User: My target is gamma-aminobutyric acid receptor-associated protein-like 1, an ATG8-family autophagy protein, from Osteoglossocephalai. The site spans an exposed strand and the helices and loops around it.

Target: MSSQYQRSVPVEVRRAEGERVRAKHPDKIPIIVERAQRSRAPELDKKKYLVPSDLTVGQLCFLIRQRVSLRPEEALFFFVNNSLPPSSSPLSAVYEEHHEEDLFLYMTYSNESVYGA

Starting nanobody: EVQLVESGGGVVQPGGSLRLSCAASGFTPSFVIMYWYRQAAGIERELIASIIGKVLKQYVDSVKGRFTISRDNSENTMYLQMNSLRAEDTGLYYCTAAGGDDTGDWLIINYRYWGQGTLVTVSS

The predicted pose of the binder on its target:
């Protein structure tokens, strides 16, 4: 449990928000997206994302690349539980397997393809 | 006010082609996801194609290879090129646009906007 969001927001508050969001938007996936600690990629201006459940990992990656203004030749990799999920996976499938107790899916991005501690 | 207007539907013989258009007004999509759905009589709406930007395209298997989704560079217009049409493609075709709302501490991508549909009939 090393997410910046998790360190700054108590679990009871995060769970209440996750429950509220999932009840109000059952068709959407609540995601915390943060930069990997050692990455030199630009930092996002927001951490909380609420996206359609049929959006794929690749589509989310594309949206994040545009938001941090990466050039086409610059690499960006997304990680869930220190693993690279397949880009064709719908976020609903990733969520079902990997959401945490607060009902958020946690993802990190990095300019490197190996998630290091 | 955001509005979506579909056009280009009509009656066509099996094996024929149609090109549908979806014109969006009232917002400028920099991160808008656009989709095509279709609805046959008595059946719920079916997602058939999606596009993010101009490049990231996805299709359901039943239309893959026959339908092509595309989008104008600087316009809020999306297209669906439908080739090799079959009787089972008959239905009302809707476009949707998902806009990003980033005014709070969330970025929310919504399916908030629907058109009224354009009818496609494939019959001999």
């Amino acid at each position: 449990m090393s997410s910046q969001y998790q360190r700054s927001v108590p679990v009871e508050v995060r769970r209440a928000e996750g429950e509220r969001v999932r009840a109000k938007h059952p068709d959407k996936i609540p995601i915390i997206v943060e930069r990997a600690q050692r990455s030199r990629a630009p930092e996002l201006d927001k951490k909380k994302y609420l996206v359609p459940s049929d959006l794929t990992v690749g589509q989310l990656c594309f949206l994040i690349r545009q938001r941090v203004s990466l050039r086409p030749e610059e690499a960006l990799f997304f990680f869930v539980n220190n693993s690279l999920p397949p880009s064709s996976s719908p976020l609903s499938a990733v969520y079902e397997e990997h959401h945490e107790e607060d009902l958020f899916l946690y993802m990190t991005y990095s300019n490197e393809s190996v998630y290091g501690a | 006010e955001v509005q979506l207007v579909e056009s280009g539907g009509g009656v066509v013989q099996p094996g024929g082609s149609l090109r549908l258009s979806c014109a969006a007004s009232g917002f400028t999509p920099s991160f808008v996801i656009m989709y095509w759905y279709r609805q046959a009589a008595g059946i719920e709406r079916e997602l058939i194609a999606s596009i993010i930007g101009k490049v990231l395209k996805q299709y359901v298997d039943s239309v893959k290879g026959r339908f092509t989704i595309s989008r104008d560079n600087s316009e809020n217009t999306m297209y669906l090129q439908m080739n090799s049409l079959r009787a089972e493609d008959t239905g009302l075709y809707y476009c949707t646009a998902a806009g990003g709302d980033d005014t709070g501490d969330w970025l929310i991508i919504n399916y908030r906007y629907w058109g009224q549909g354009t009818l496609v009939t494939v019959s001999s």

How do they meet?

Model: All structures and binding effects here are computed, and confirming them would take experiments. Numbering is sequential along each chain, without an antibody scheme.

In the binder's CDR3, Leu107 and Ile109 form backbone hydrogen bonds with the target strand at Lys48 and Leu50. Binder Trp106 nestles among target residues including Val21, Pro30, Leu50 and Phe104, and hydrogen-bonds to Glu17. CDR1 and CDR2 cover the target helix bearing Gln59, Phe62 and Leu63. Each variant is compared with the template, the best design so far.

User: What does I108V/Y111E do?

Model: Computed binding stays level, so the template remains. In CDR3, the smaller Val108 still reaches target Leu50. Glu111 gives up tyrosine's contacts with target Pro52 and Asp54, but gains elsewhere, including a backbone hydrogen bond from binder Ile109 to target Lys28, may compensate.

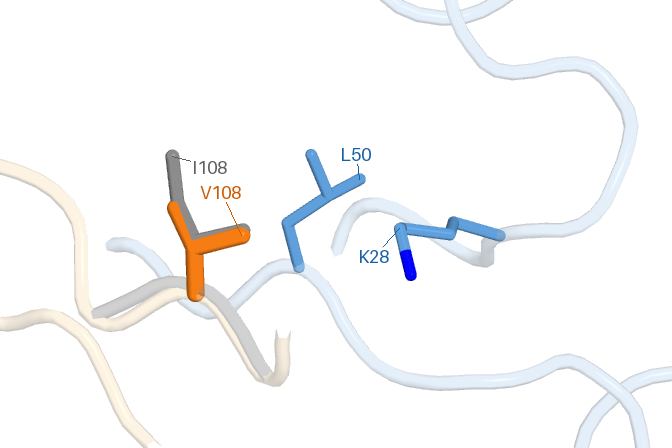
I108V near target Lys28 and Leu50, with the old side chain gray, the new one orange and target residues blue. Throughout, dashed lines are the polar contacts of just the one model drawn; a bond that most other predictions lack is treated as absent in the text.

User: And W106Y/L107I?

Model: The calculation disfavors it. No reliable pose emerges, so the new contacts are unknown. Tyrosine may fill the tryptophan's pocket poorly, but its effect cannot be separated from that of the neighboring substitution.

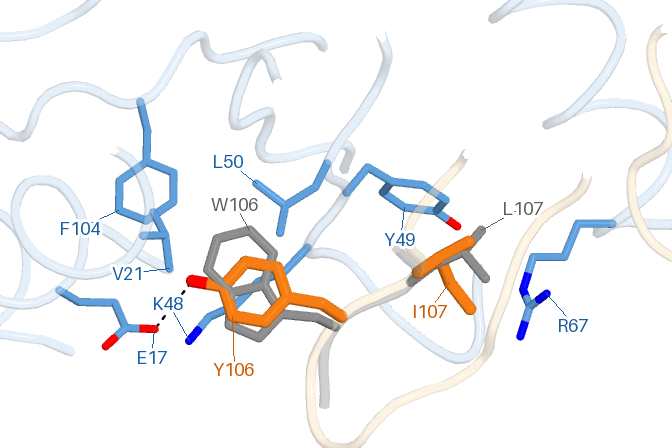
W106Y/L107I with target Glu17, Val21, Tyr49, Leu50 and Phe104.

User: What about L107V alone?

Model: Predicted affinity is essentially unchanged, and the template stays. Valine preserves the strand pairing and the contact with target Tyr49, while trading Arg67 for Lys46. A smaller aliphatic side chain seems sufficient here.

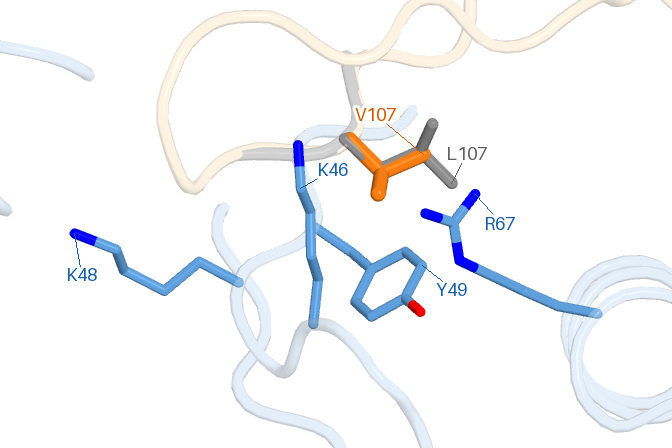
L107V among target Lys46, Lys48, Tyr49 and Arg67.

User: How does V55E fare?

Model: The calculation is indifferent, so it is not adopted. This CDR2 valine has no stable target contact, and glutamate only grazes target Phe62, which may explain why the charge matters little.

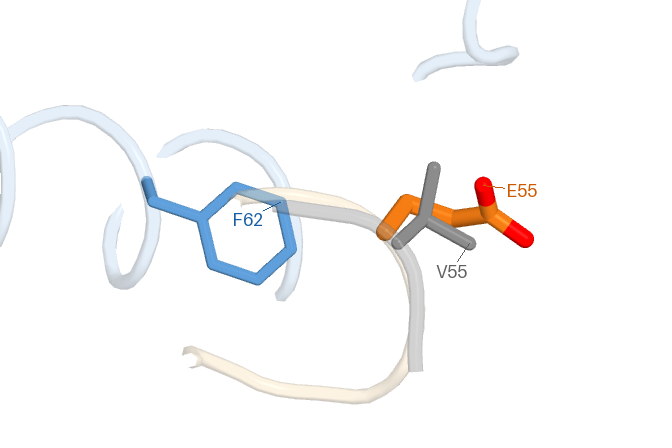
V55E beside target Phe62, with the old binder overlaid on the new pose.

User: What happens with I52V/I108V?

Model: The modelled interface holds steady, as does the template. Shortening CDR2 residue 52 keeps target Phe62 but loses Gln59, while Val108 still meets Leu50. New CDR1 contacts with target Leu63 may offset the loss.

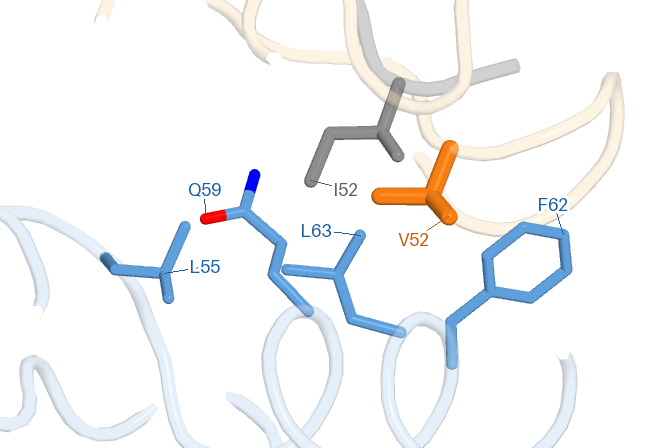
I52V facing target Leu55, Gln59, Phe62 and Leu63.

User: And G100M?

Model: Computed binding goes up, and this variant becomes the template. The CDR3 glycine has no lasting target contact, whereas methionine brushes target Leu63 and Arg67. Such light contact hardly explains the gain; replacing a flexible glycine might also steady the loop.

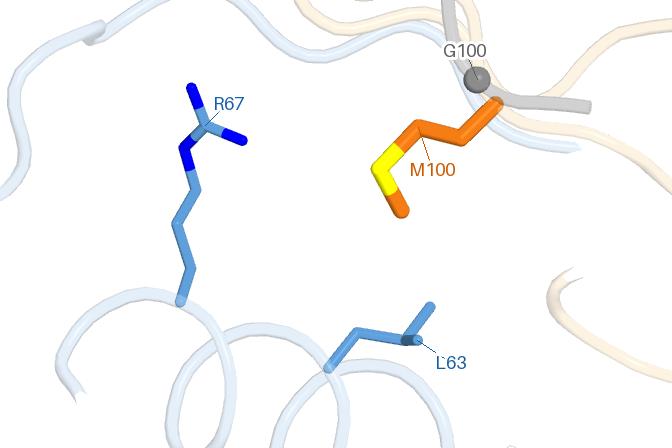
G100M near target Leu63 and Arg67.

User: What does N110S change?

Model: Expected affinity is about the same, so the template keeps asparagine. Serine turns a glancing CDR3 contact with target Lys28 into a hydrogen bond, perhaps worth little because water competes for both partners.

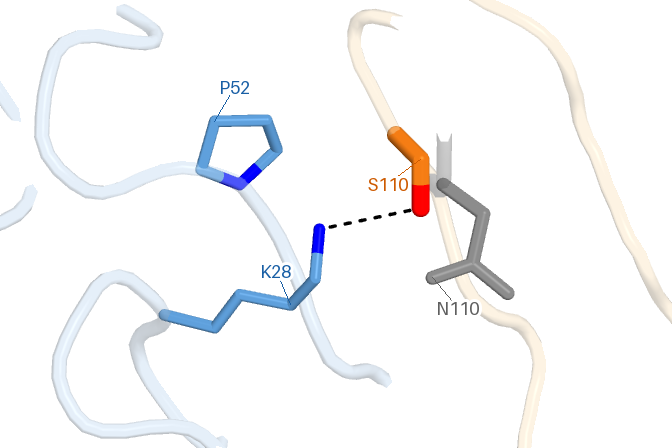
N110S beside target Lys28 and Pro52.

User: How about M100F/D105Y?

Model: Computed binding goes down sharply, leaving no dependable pose. Tyrosine removes the charge that lets binder Asp105 form a salt bridge with target Lys48, and two new aromatic rings may crowd CDR3. Either substitution, or both, could be responsible.

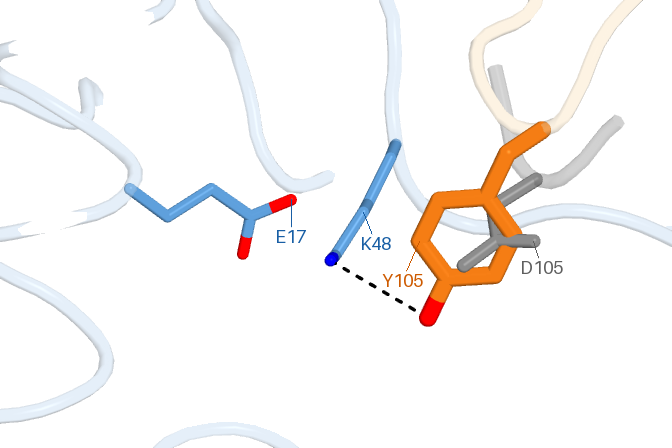
D105Y with target Glu17 and Lys48.

User: What comes of A98R/G104P/N110S?

Model: The modelled interface improves, and all three CDR3 substitutions enter the template. Unlike alanine, Arg98 reaches the target, resting against Pro52 and forming a salt bridge with Asp54. Pro104 loses glycine's backbone hydrogen bond to target Lys46, but binder Thr103 supplies one. Ser110 only skims target Lys28 and Pro52, and binder Asp105 loses its salt bridge. The new charge pair is a plausible contributor, though this variant does not isolate it.

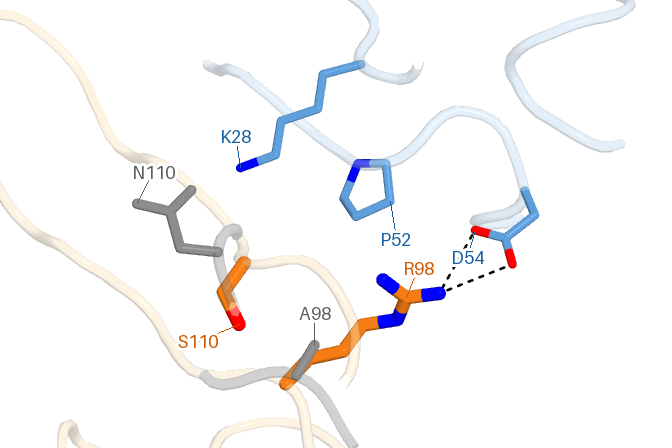
A98R and N110S near target Lys28, Pro52 and Asp54.

User: And R98K?

Model: It is expected to reduce affinity, so arginine stays. Lysine retains target Pro52 and Asp54 and adds Leu55. However, binder Arg112 loses its own salt bridge to Asp54, and CDR2 loses some packing against target Gln59 and Phe62. Arginine's broader charged group may support the surrounding arrangement better.

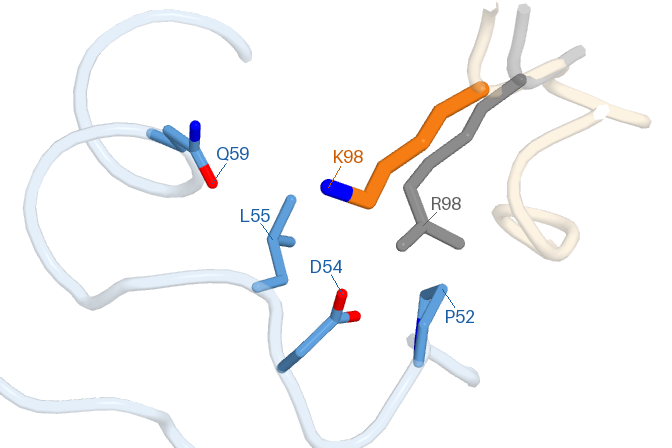
R98K among target Pro52, Asp54, Leu55 and Gln59.

User: What about V32I/I52V/P104G?

Model: This variant is disfavored by the calculation. Binder residue 32, in CDR1, still meets target Leu63, and residue 52 keeps its helix partners. Gly104 regains its backbone bond to target Lys46, while binder Thr103 loses its bond and Asp102 its salt bridge to that lysine. A looser CDR3 is one possible cause.

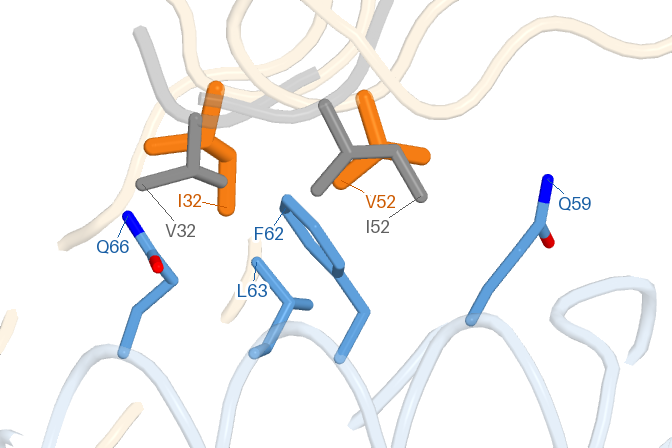
I52V and V32I against target Gln59, Phe62, Leu63 and Gln66.

User: How does I52Y/D102F/Y111V compare?

Model: The modelled interface deteriorates. Tyr52 hydrogen-bonds to target Gln59 but loses Leu63. Phe102 lies against target Lys46 and Arg67 without aspartate's salt bridges, and Val111 lacks tyrosine's contacts with target Asp27 and Lys28. Any of these losses could matter.

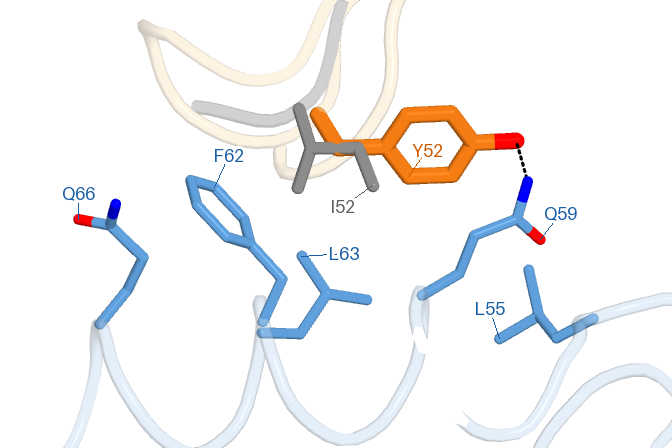
I52Y with target Gln59, Phe62, Leu63 and Gln66.

User: And I52V/V55T/R98S?

Model: Computed binding goes down. Val52 loses target Gln59, the more polar Thr55 scarcely reaches Phe62, and Ser98 gives up Pro52 and Asp54. The cost may be shared between thinner helix packing and the missing salt bridge.

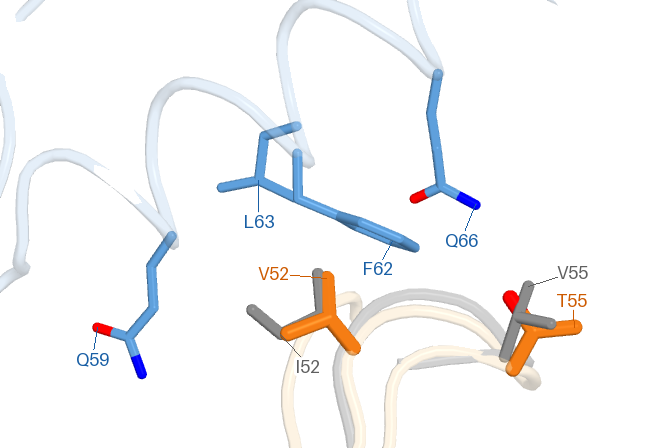
I52V and V55T near target Gln59, Phe62, Leu63 and Gln66.

User: What does G53L/L107V do?

Model: The pair is expected to enhance affinity and becomes the template. In CDR2, Leu53 settles against target Gln66, which glycine only brushes. Val107 keeps the strand pairing and target Tyr49 and Arg67, and adds Lys46. Since L107V alone is neutral on an earlier template, Leu53 is the likelier contributor, though they may act together.

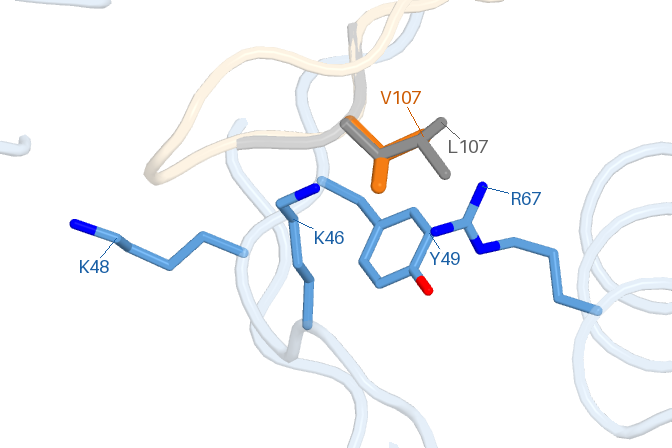
L107V beside target Lys46, Lys48, Tyr49 and Arg67.

User: And I52F?

Model: The calculation disfavors it. Phenylalanine keeps target Gln59 and Phe62 but, like tyrosine, loses Leu63. Binder Leu53 gains helix contacts, yet Tyr111 loses its packing and Arg112 its salt bridge, suggesting that the ring shifts how the nanobody sits.

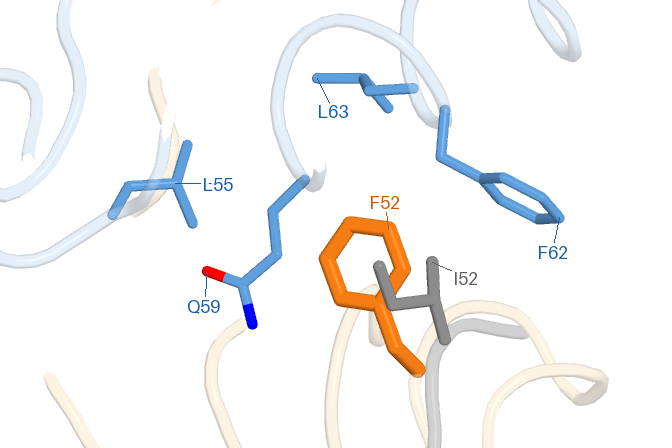
I52F facing target Leu55, Gln59, Phe62 and Leu63.

User: Which design is best overall, and what does this target want?

Model: The best carries G53L/A98R/G100M/G104P/L107V/N110S. Its computed binding is far better than the starting nanobody's, and its interface is confidently predicted.

Final design: EVQLVESGGGVVQPGGSLRLSCAASGFTPSFVIMYWYRQAAGIERELIASIILKVLKQYVDSVKGRFTISRDNSENTMYLQMNSLRAEDTGLYYCTARGMDDTPDWVIISYRYWGQGTLVTVSS

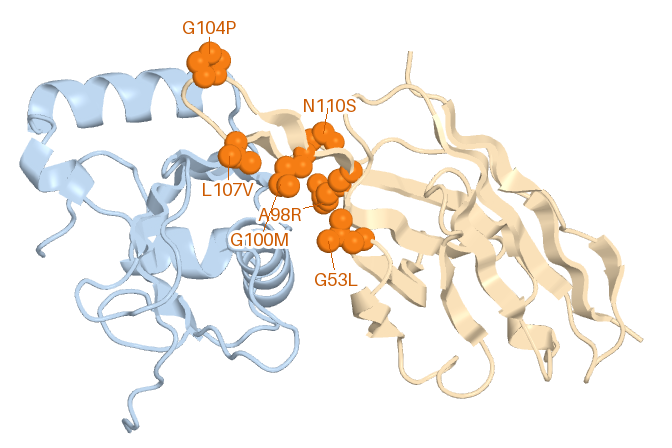
The final complex, with the target pale blue, the binder pale orange and side chains that differ from the start as orange spheres.

The predictions favor a CDR3 that pairs with the target strand at Lys48 and Leu50, with Trp106 in the adjacent pocket and aliphatic side chains at binder positions 107 to 109. Complementary charges flank this core: binder Asp102 faces target Lys46 and Arg67, while binder Arg98 and Arg112 face target Asp54. Methionine is preferred to glycine at binder position 100. Over the target helix, the favored design places aliphatic residues, including Val32, Ile52 and Leu53.

The predictions argue against an aromatic ring at binder position 52 and lysine at 98. Less certainly, because the evidence comes from combined substitutions, they discourage replacing Trp106, shortening Arg98 to serine, or exchanging Asp102 or Asp105 for aromatic residues.